Substitutions in an antibody Fv directed at a DUF3795 domain-containing protein

The starting design was an antibody Fv whose heavy chain (HC) and light chain (LC) sat together over a stretch of loops and helices on the target, a DUF3795 domain-containing protein. All structures and binding effects described here came from computation rather than measurement. Residues are numbered sequentially along each chain.

Target sequence: MSLAFTEELIAPCEMNCGICSSYLAYSKNILKKRGAILHCAGCIPRDKRCAYIRKICINLRNDRIRFCYECYDFPCDRLRELDKRYRKNYGMSMVENLEFIRDNGIGKFLVKQEERYKCLKCGGVVCVHNGKCYDCERIESWKG

Starting design: VH: QVQLQESGPGLVKPSQTLSLTCSFSGFSLSTRGIGLGWIRQPSGKGLEWLAYITYYDSTDYNPSLKSRLTISKDTSKNQVSLKITSVTAADTAVYFCARDRNGVFNYWGQGTLVTVSS VL: DIQMTQSTSSLSASVGDRVTITCRASQRISKNLAWYQQKPGKAVKLLIYYADKLHSGVPSRFSGSGSGTDYTLTISSLQQEDFATYFCQQYYDTPFTFGQGTKLEIK

The HC formed salt bridges to target Arg64 and Glu70, while the LC formed salt bridges to target Arg61 and Asp77 and hydrogen bonds to Asp73. Residues from both chains surrounded target Tyr72. Each trial modified the current lead, the best design up to that point, and was judged against it.

Trial 1 combined HC R32M and HC D100N. Arg32 had formed a salt bridge with target Glu70, and Asp100 another with target Arg64. The pair was predicted to destabilize the complex severely. No reliable pose emerged, but neutralizing two paired charges was a likely cause, with the share of each unknown.

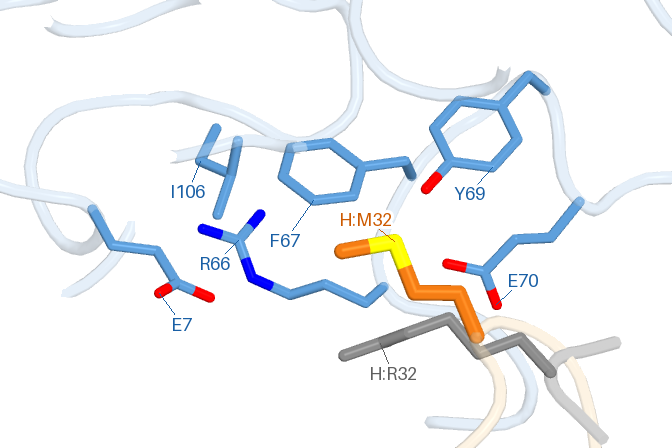
HC R32M is shown near target Arg66, Tyr69 and Glu70, with the old side chain gray, the new one orange and target residues blue. The close-ups each come from a single predicted structure, whose polar contacts are dashed; the text follows the consensus of the predictions, so the two can differ.

Trial 2 made HC R101L, replacing an arginine that hydrogen-bonded to the backbone of target Glu70 and lay against Tyr72. Predicted affinity fell below that of the current lead. The variant could not be placed with confidence, though leucine's inability to make a side-chain hydrogen bond offered a plausible explanation.

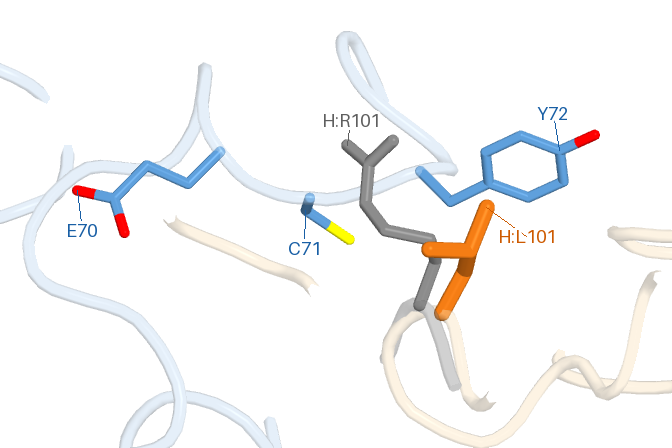
HC R101L is shown with target Glu70, Cys71 and Tyr72.

Trial 3 paired HC R32Y with HC Y52Q. Arg32 had bridged to target Glu70, while Tyr52 had hydrogen-bonded to target Asn62 and rested on Arg64. Together the substitutions greatly worsened modelled binding. The new geometry was uncertain. As in trial 1, the lost arginine charge was a suspect, but it was not tested alone.

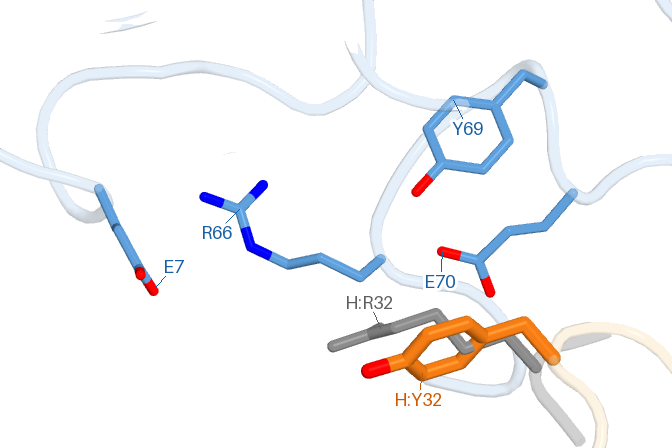
HC R32Y is shown with target Arg66, Tyr69 and Glu70.

Trial 4 introduced LC T94D where threonine had leaned on target Ile58. The computed effect on binding was negative. No dependable structure was obtained, but a carboxylate beside a hydrophobic side chain may have been costly to desolvate.

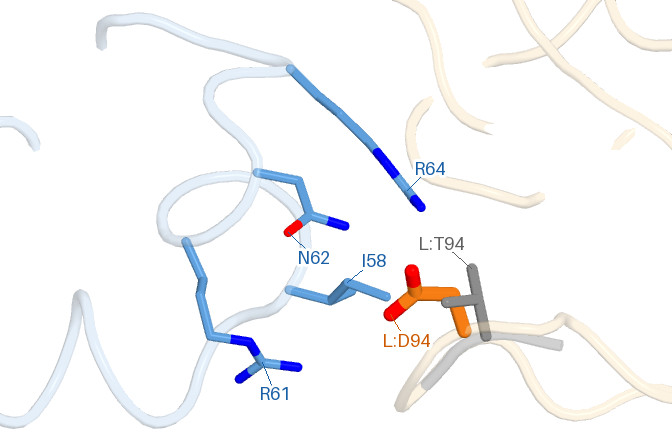
LC T94D is shown with target Ile58, Arg61, Asn62 and Arg64.

Trial 5 combined HC R101K and LC Y50L. Arg101 had engaged target Glu70 and Tyr72, and Tyr50 had covered target Asp73, Cys76 and Asp77, hydrogen-bonding to the Asp77 backbone. The variant was expected to bind less tightly than the current lead. Its pose was unresolved. Lysine keeps the charge without the flat guanidinium group, and leucine lacks both ring and hydroxyl, so either could have contributed.

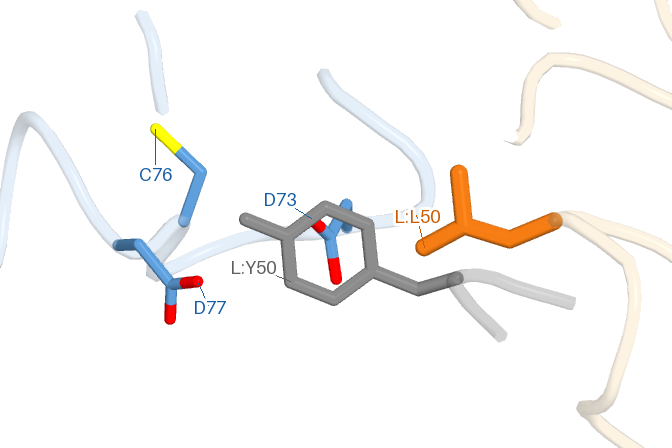
LC Y50L is shown with target Asp73, Cys76 and Asp77.

Trial 6 made LC K53R at a lysine lying near the like charge of target Arg80. The substitution was predicted to stabilize the complex, and the variant became the current lead. Arginine remained close to Arg80 but added hydrogen bonds to the backbone of target Asp73 and Pro75, which probably accounted for the gain. Elsewhere, HC Asn102 shifted its packing from target Tyr72 to Asn59.

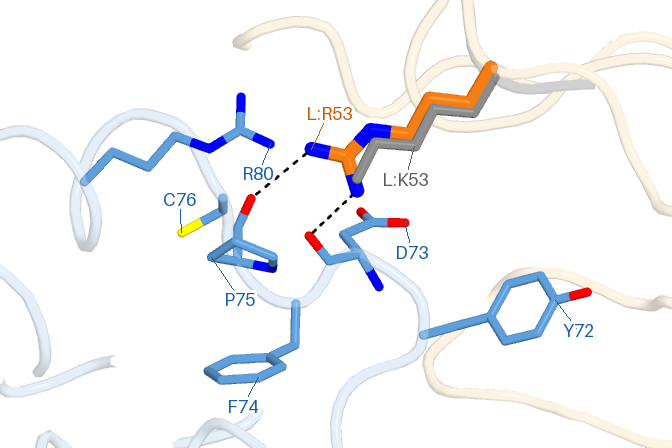
LC K53R is shown with target Asp73, Pro75 and Arg80.

Trial 7 tested HC N102V. The asparagine had contacted target Asn59 and Cys71 and hydrogen-bonded to the Tyr72 backbone. Predicted affinity dropped sharply. Valine settled against target Asn59, Arg64 and Ile65 without that hydrogen bond, and contacts elsewhere rearranged. The position seemed to need a polar group able to pair with the target backbone.

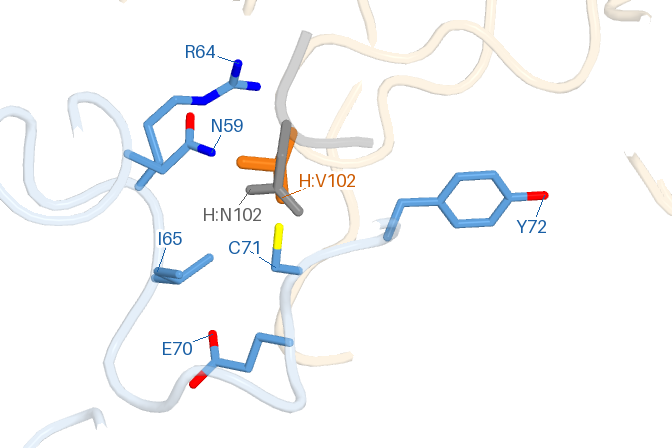
HC N102V is shown with target Asn59, Arg64, Ile65, Cys71 and Tyr72.

Trial 8 made LC Y92S at a tyrosine that only grazed target Ile56 and Ile58. This left modelled binding about the same, and the current lead was kept. Serine still brushed Ile58, while LC Asp93 lost its salt bridge to target Arg61 and LC Thr94 its contact with Ile58. This edge of the interface apparently contributed little.

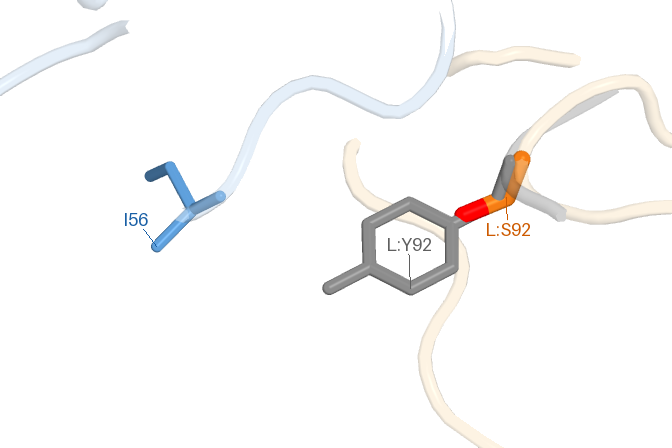
LC Y92S is shown with target Ile56.

Trial 9 introduced LC Y49A at a framework tyrosine that lay against target Tyr72. The computed effect on binding was unfavorable. Alanine still touched Tyr72, and the HC gained some packing, but a methyl group presumably could not replace the broad surface of an aromatic ring.

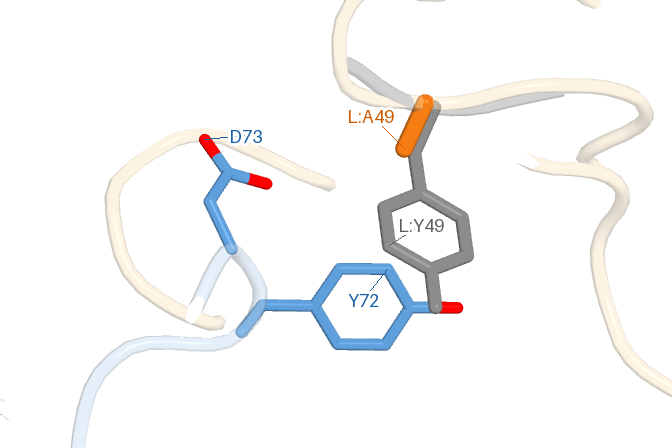
LC Y49A is shown with target Tyr72 and Asp73.

Trial 10 tested LC Y91R, where tyrosine had both packed against and hydrogen-bonded to target Asp73. The change was predicted to make the Fv a weaker binder. Arginine did form a salt bridge with Asp73, but the ring's packing was gone. The ion pair may not have repaid that loss and the cost of desolvating a charge.

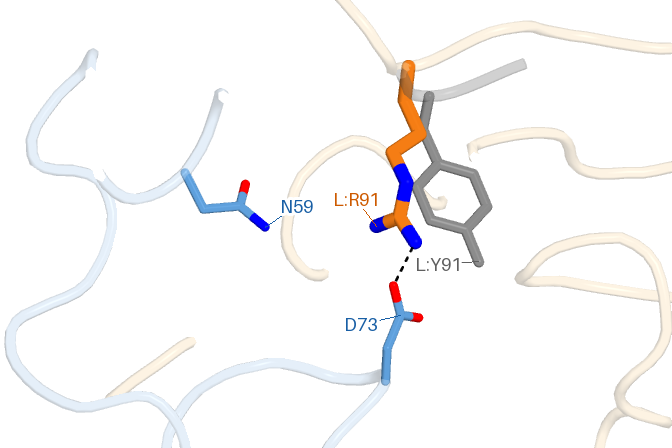
LC Y91R is shown with target Asn59 and Asp73.

Trial 11 made LC D93E, lengthening an aspartate that contacted target Ile58 and paired with Arg61. The predicted stability of the complex was essentially unchanged, and the substitution was not kept. Glutamate made no salt bridge and only skimmed Ile58, with which LC Thr94 also lost contact. Again these interactions appeared dispensable.

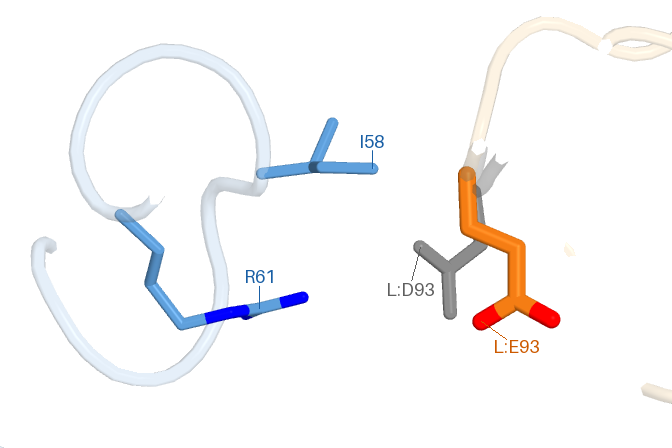
LC D93E is shown with target Ile58 and Arg61.

Trial 12 combined HC G33N and HC Y52W. Gly33 had scarcely reached target Glu70, and Tyr52 had rested on target Arg64. Computed affinity diminished relative to the current lead. Asn33 bonded to the Glu70 backbone and Trp52 stayed on Arg64, but HC Tyr55 and Ser58 lost their hydrogen bonds to target Glu70 and Asn62, respectively. Added bulk at either site may have disturbed its neighbors.

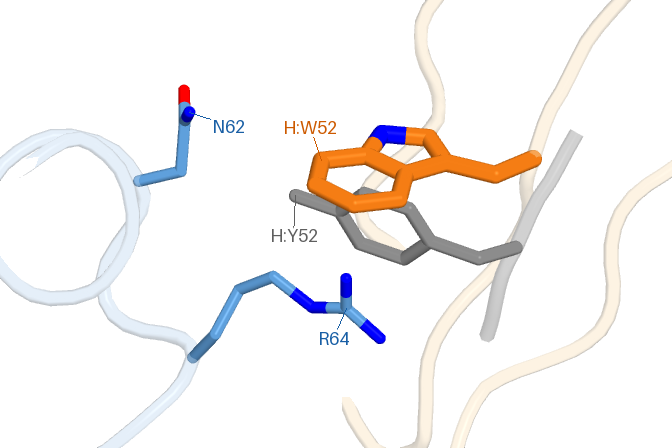
HC Y52W is shown with target Asn62 and Arg64.

Trial 13 introduced HC Y55L at a tyrosine hydrogen-bonded to target Glu70. The substitution improved modelled binding and joined LC K53R in the current lead. Leucine made no persistent contact with the target, although HC Asn106 regained packing against target Tyr72. The contacts did not clearly explain the improvement.

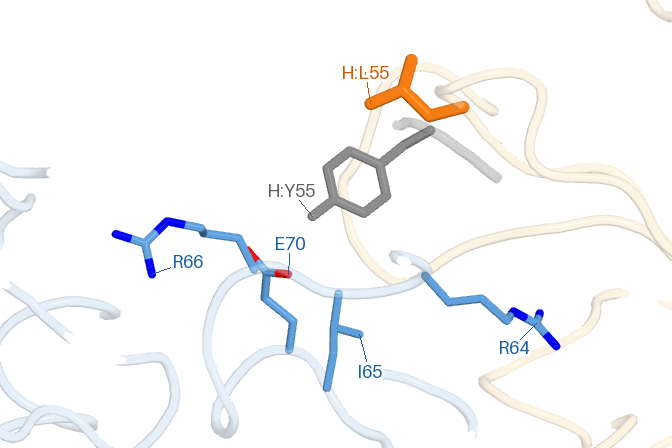
HC Y55L is shown with target Arg64, Ile65, Arg66 and Glu70.

Trial 14 paired HC N102S with LC H55Q. Asn102 had touched target Asn59 and Cys71 and bonded to the Tyr72 backbone, and His55 had also hydrogen-bonded to Tyr72. The pair was predicted to stabilize the complex, and both were carried forward. Ser102 kept the Cys71 and Tyr72 interactions and bonded to Asn59 through its own backbone, while Gln55 preserved the bond to Tyr72. HC Gly33 and Tyr56 also gained contacts with target Glu70. A smaller polar residue may have let the HC sit closer, but neither substitution could be credited alone.

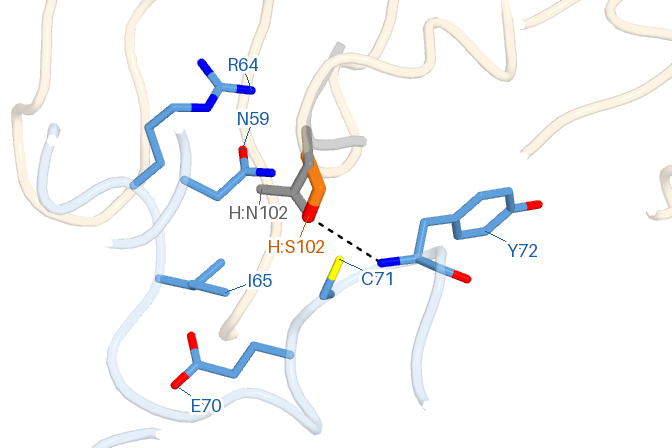
HC N102S is shown with target Asn59, Cys71 and Tyr72.

Trial 15 made HC L55Y, returning tyrosine to a site where leucine had no lasting target contact. Predicted affinity was roughly retained, and leucine stayed in the current lead. Tyrosine recovered its hydrogen bond to target Glu70, while HC Gly33 and Tyr56 lost theirs. This exchange may have balanced out, suggesting that leucine's earlier advantage depended on the surrounding sequence.

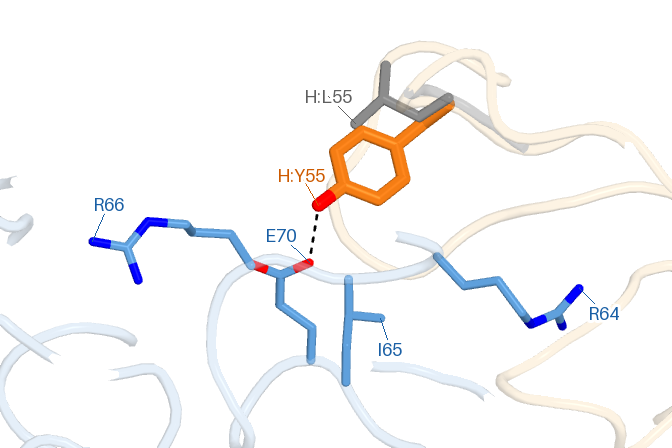
HC L55Y is shown with target Arg64, Ile65, Arg66 and Glu70.

Trial 16 tested HC Y52T at the tyrosine that bonded to target Asn62 and lay against Arg64. The computed effect on binding was neutral, and the current lead stood. Threonine hardly reached Arg64, but HC Asp60 gained a salt bridge to it and a hydrogen bond to Asn62, perhaps compensating for the missing ring.

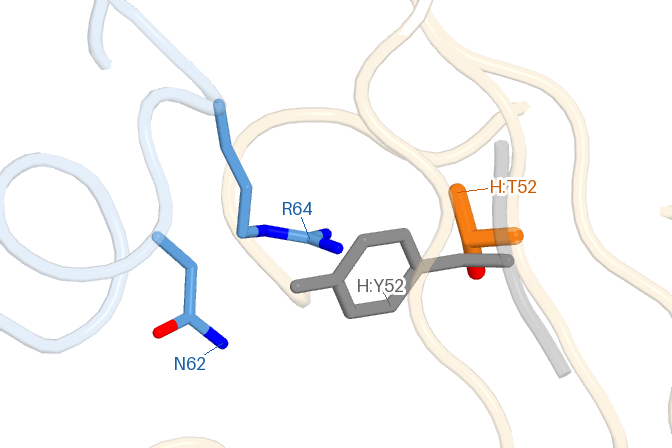
HC Y52T is shown with target Asn62 and Arg64.

Trial 17 introduced HC G103T at a glycine in faint contact with target Asn59 and Arg64. The variant was expected to bind more weakly than the current lead. Threonine pressed against Arg64, but HC Gly33 and Tyr56 lost their hydrogen bonds to target Glu70. A branched side chain probably crowded the interface or altered the loop's shape.

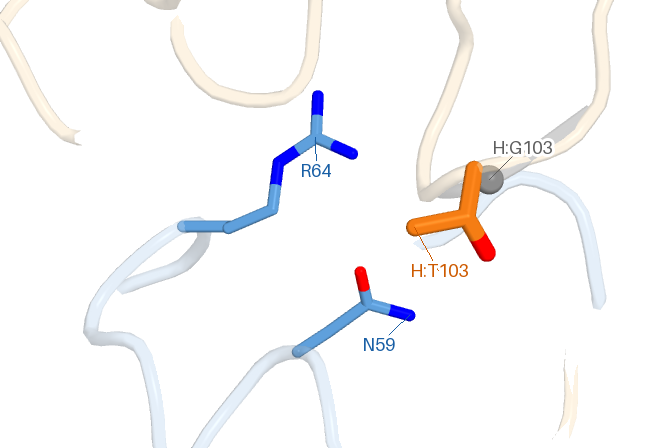
HC G103T is shown with target Asn59 and Arg64.

The best design overall came from trial 14 and carried HC Y55L, HC N102S, LC K53R and LC H55Q. Its predicted binding was far better than that of the starting design, and its interface was modelled with confidence.

Final design: VH: QVQLQESGPGLVKPSQTLSLTCSFSGFSLSTRGIGLGWIRQPSGKGLEWLAYITLYDSTDYNPSLKSRLTISKDTSKNQVSLKITSVTAADTAVYFCARDRSGVFNYWGQGTLVTVSS VL: DIQMTQSTSSLSASVGDRVTITCRASQRISKNLAWYQQKPGKAVKLLIYYADRLQSGVPSRFSGSGSGTDYTLTISSLQQEDFATYFCQQYYDTPFTFGQGTKLEIK

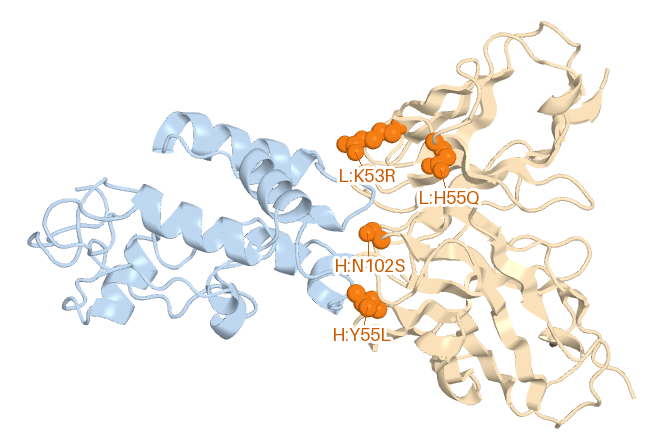
The final complex is shown with the target pale blue, the binder pale orange and the side chains that differ from the start as orange spheres.

The predictions favored a binder that enclosed target Tyr72 and Asp73 and hydrogen-bonded to the nearby backbone. On the LC, this meant tyrosines at 49, 91 and probably 50, with arginine at 53 and a hydrogen-bonding residue at 55. On the HC, it meant arginine at 101, a small polar residue at 102 and glycine at 103. The salt bridges from HC Arg32 to target Glu70 and from HC Asp100 to target Arg64 also appeared worth keeping, although that evidence came only from paired substitutions.

HC 52 and 55 and LC 92 and 93 tolerated some variation. The predictions argued against aliphatic side chains at HC 101 or 102, added bulk at HC 103 or at HC 33 and 52 together, an acid at LC 94 beside target Ile58, and trading the aromatic contact with target Asp73 for a salt bridge.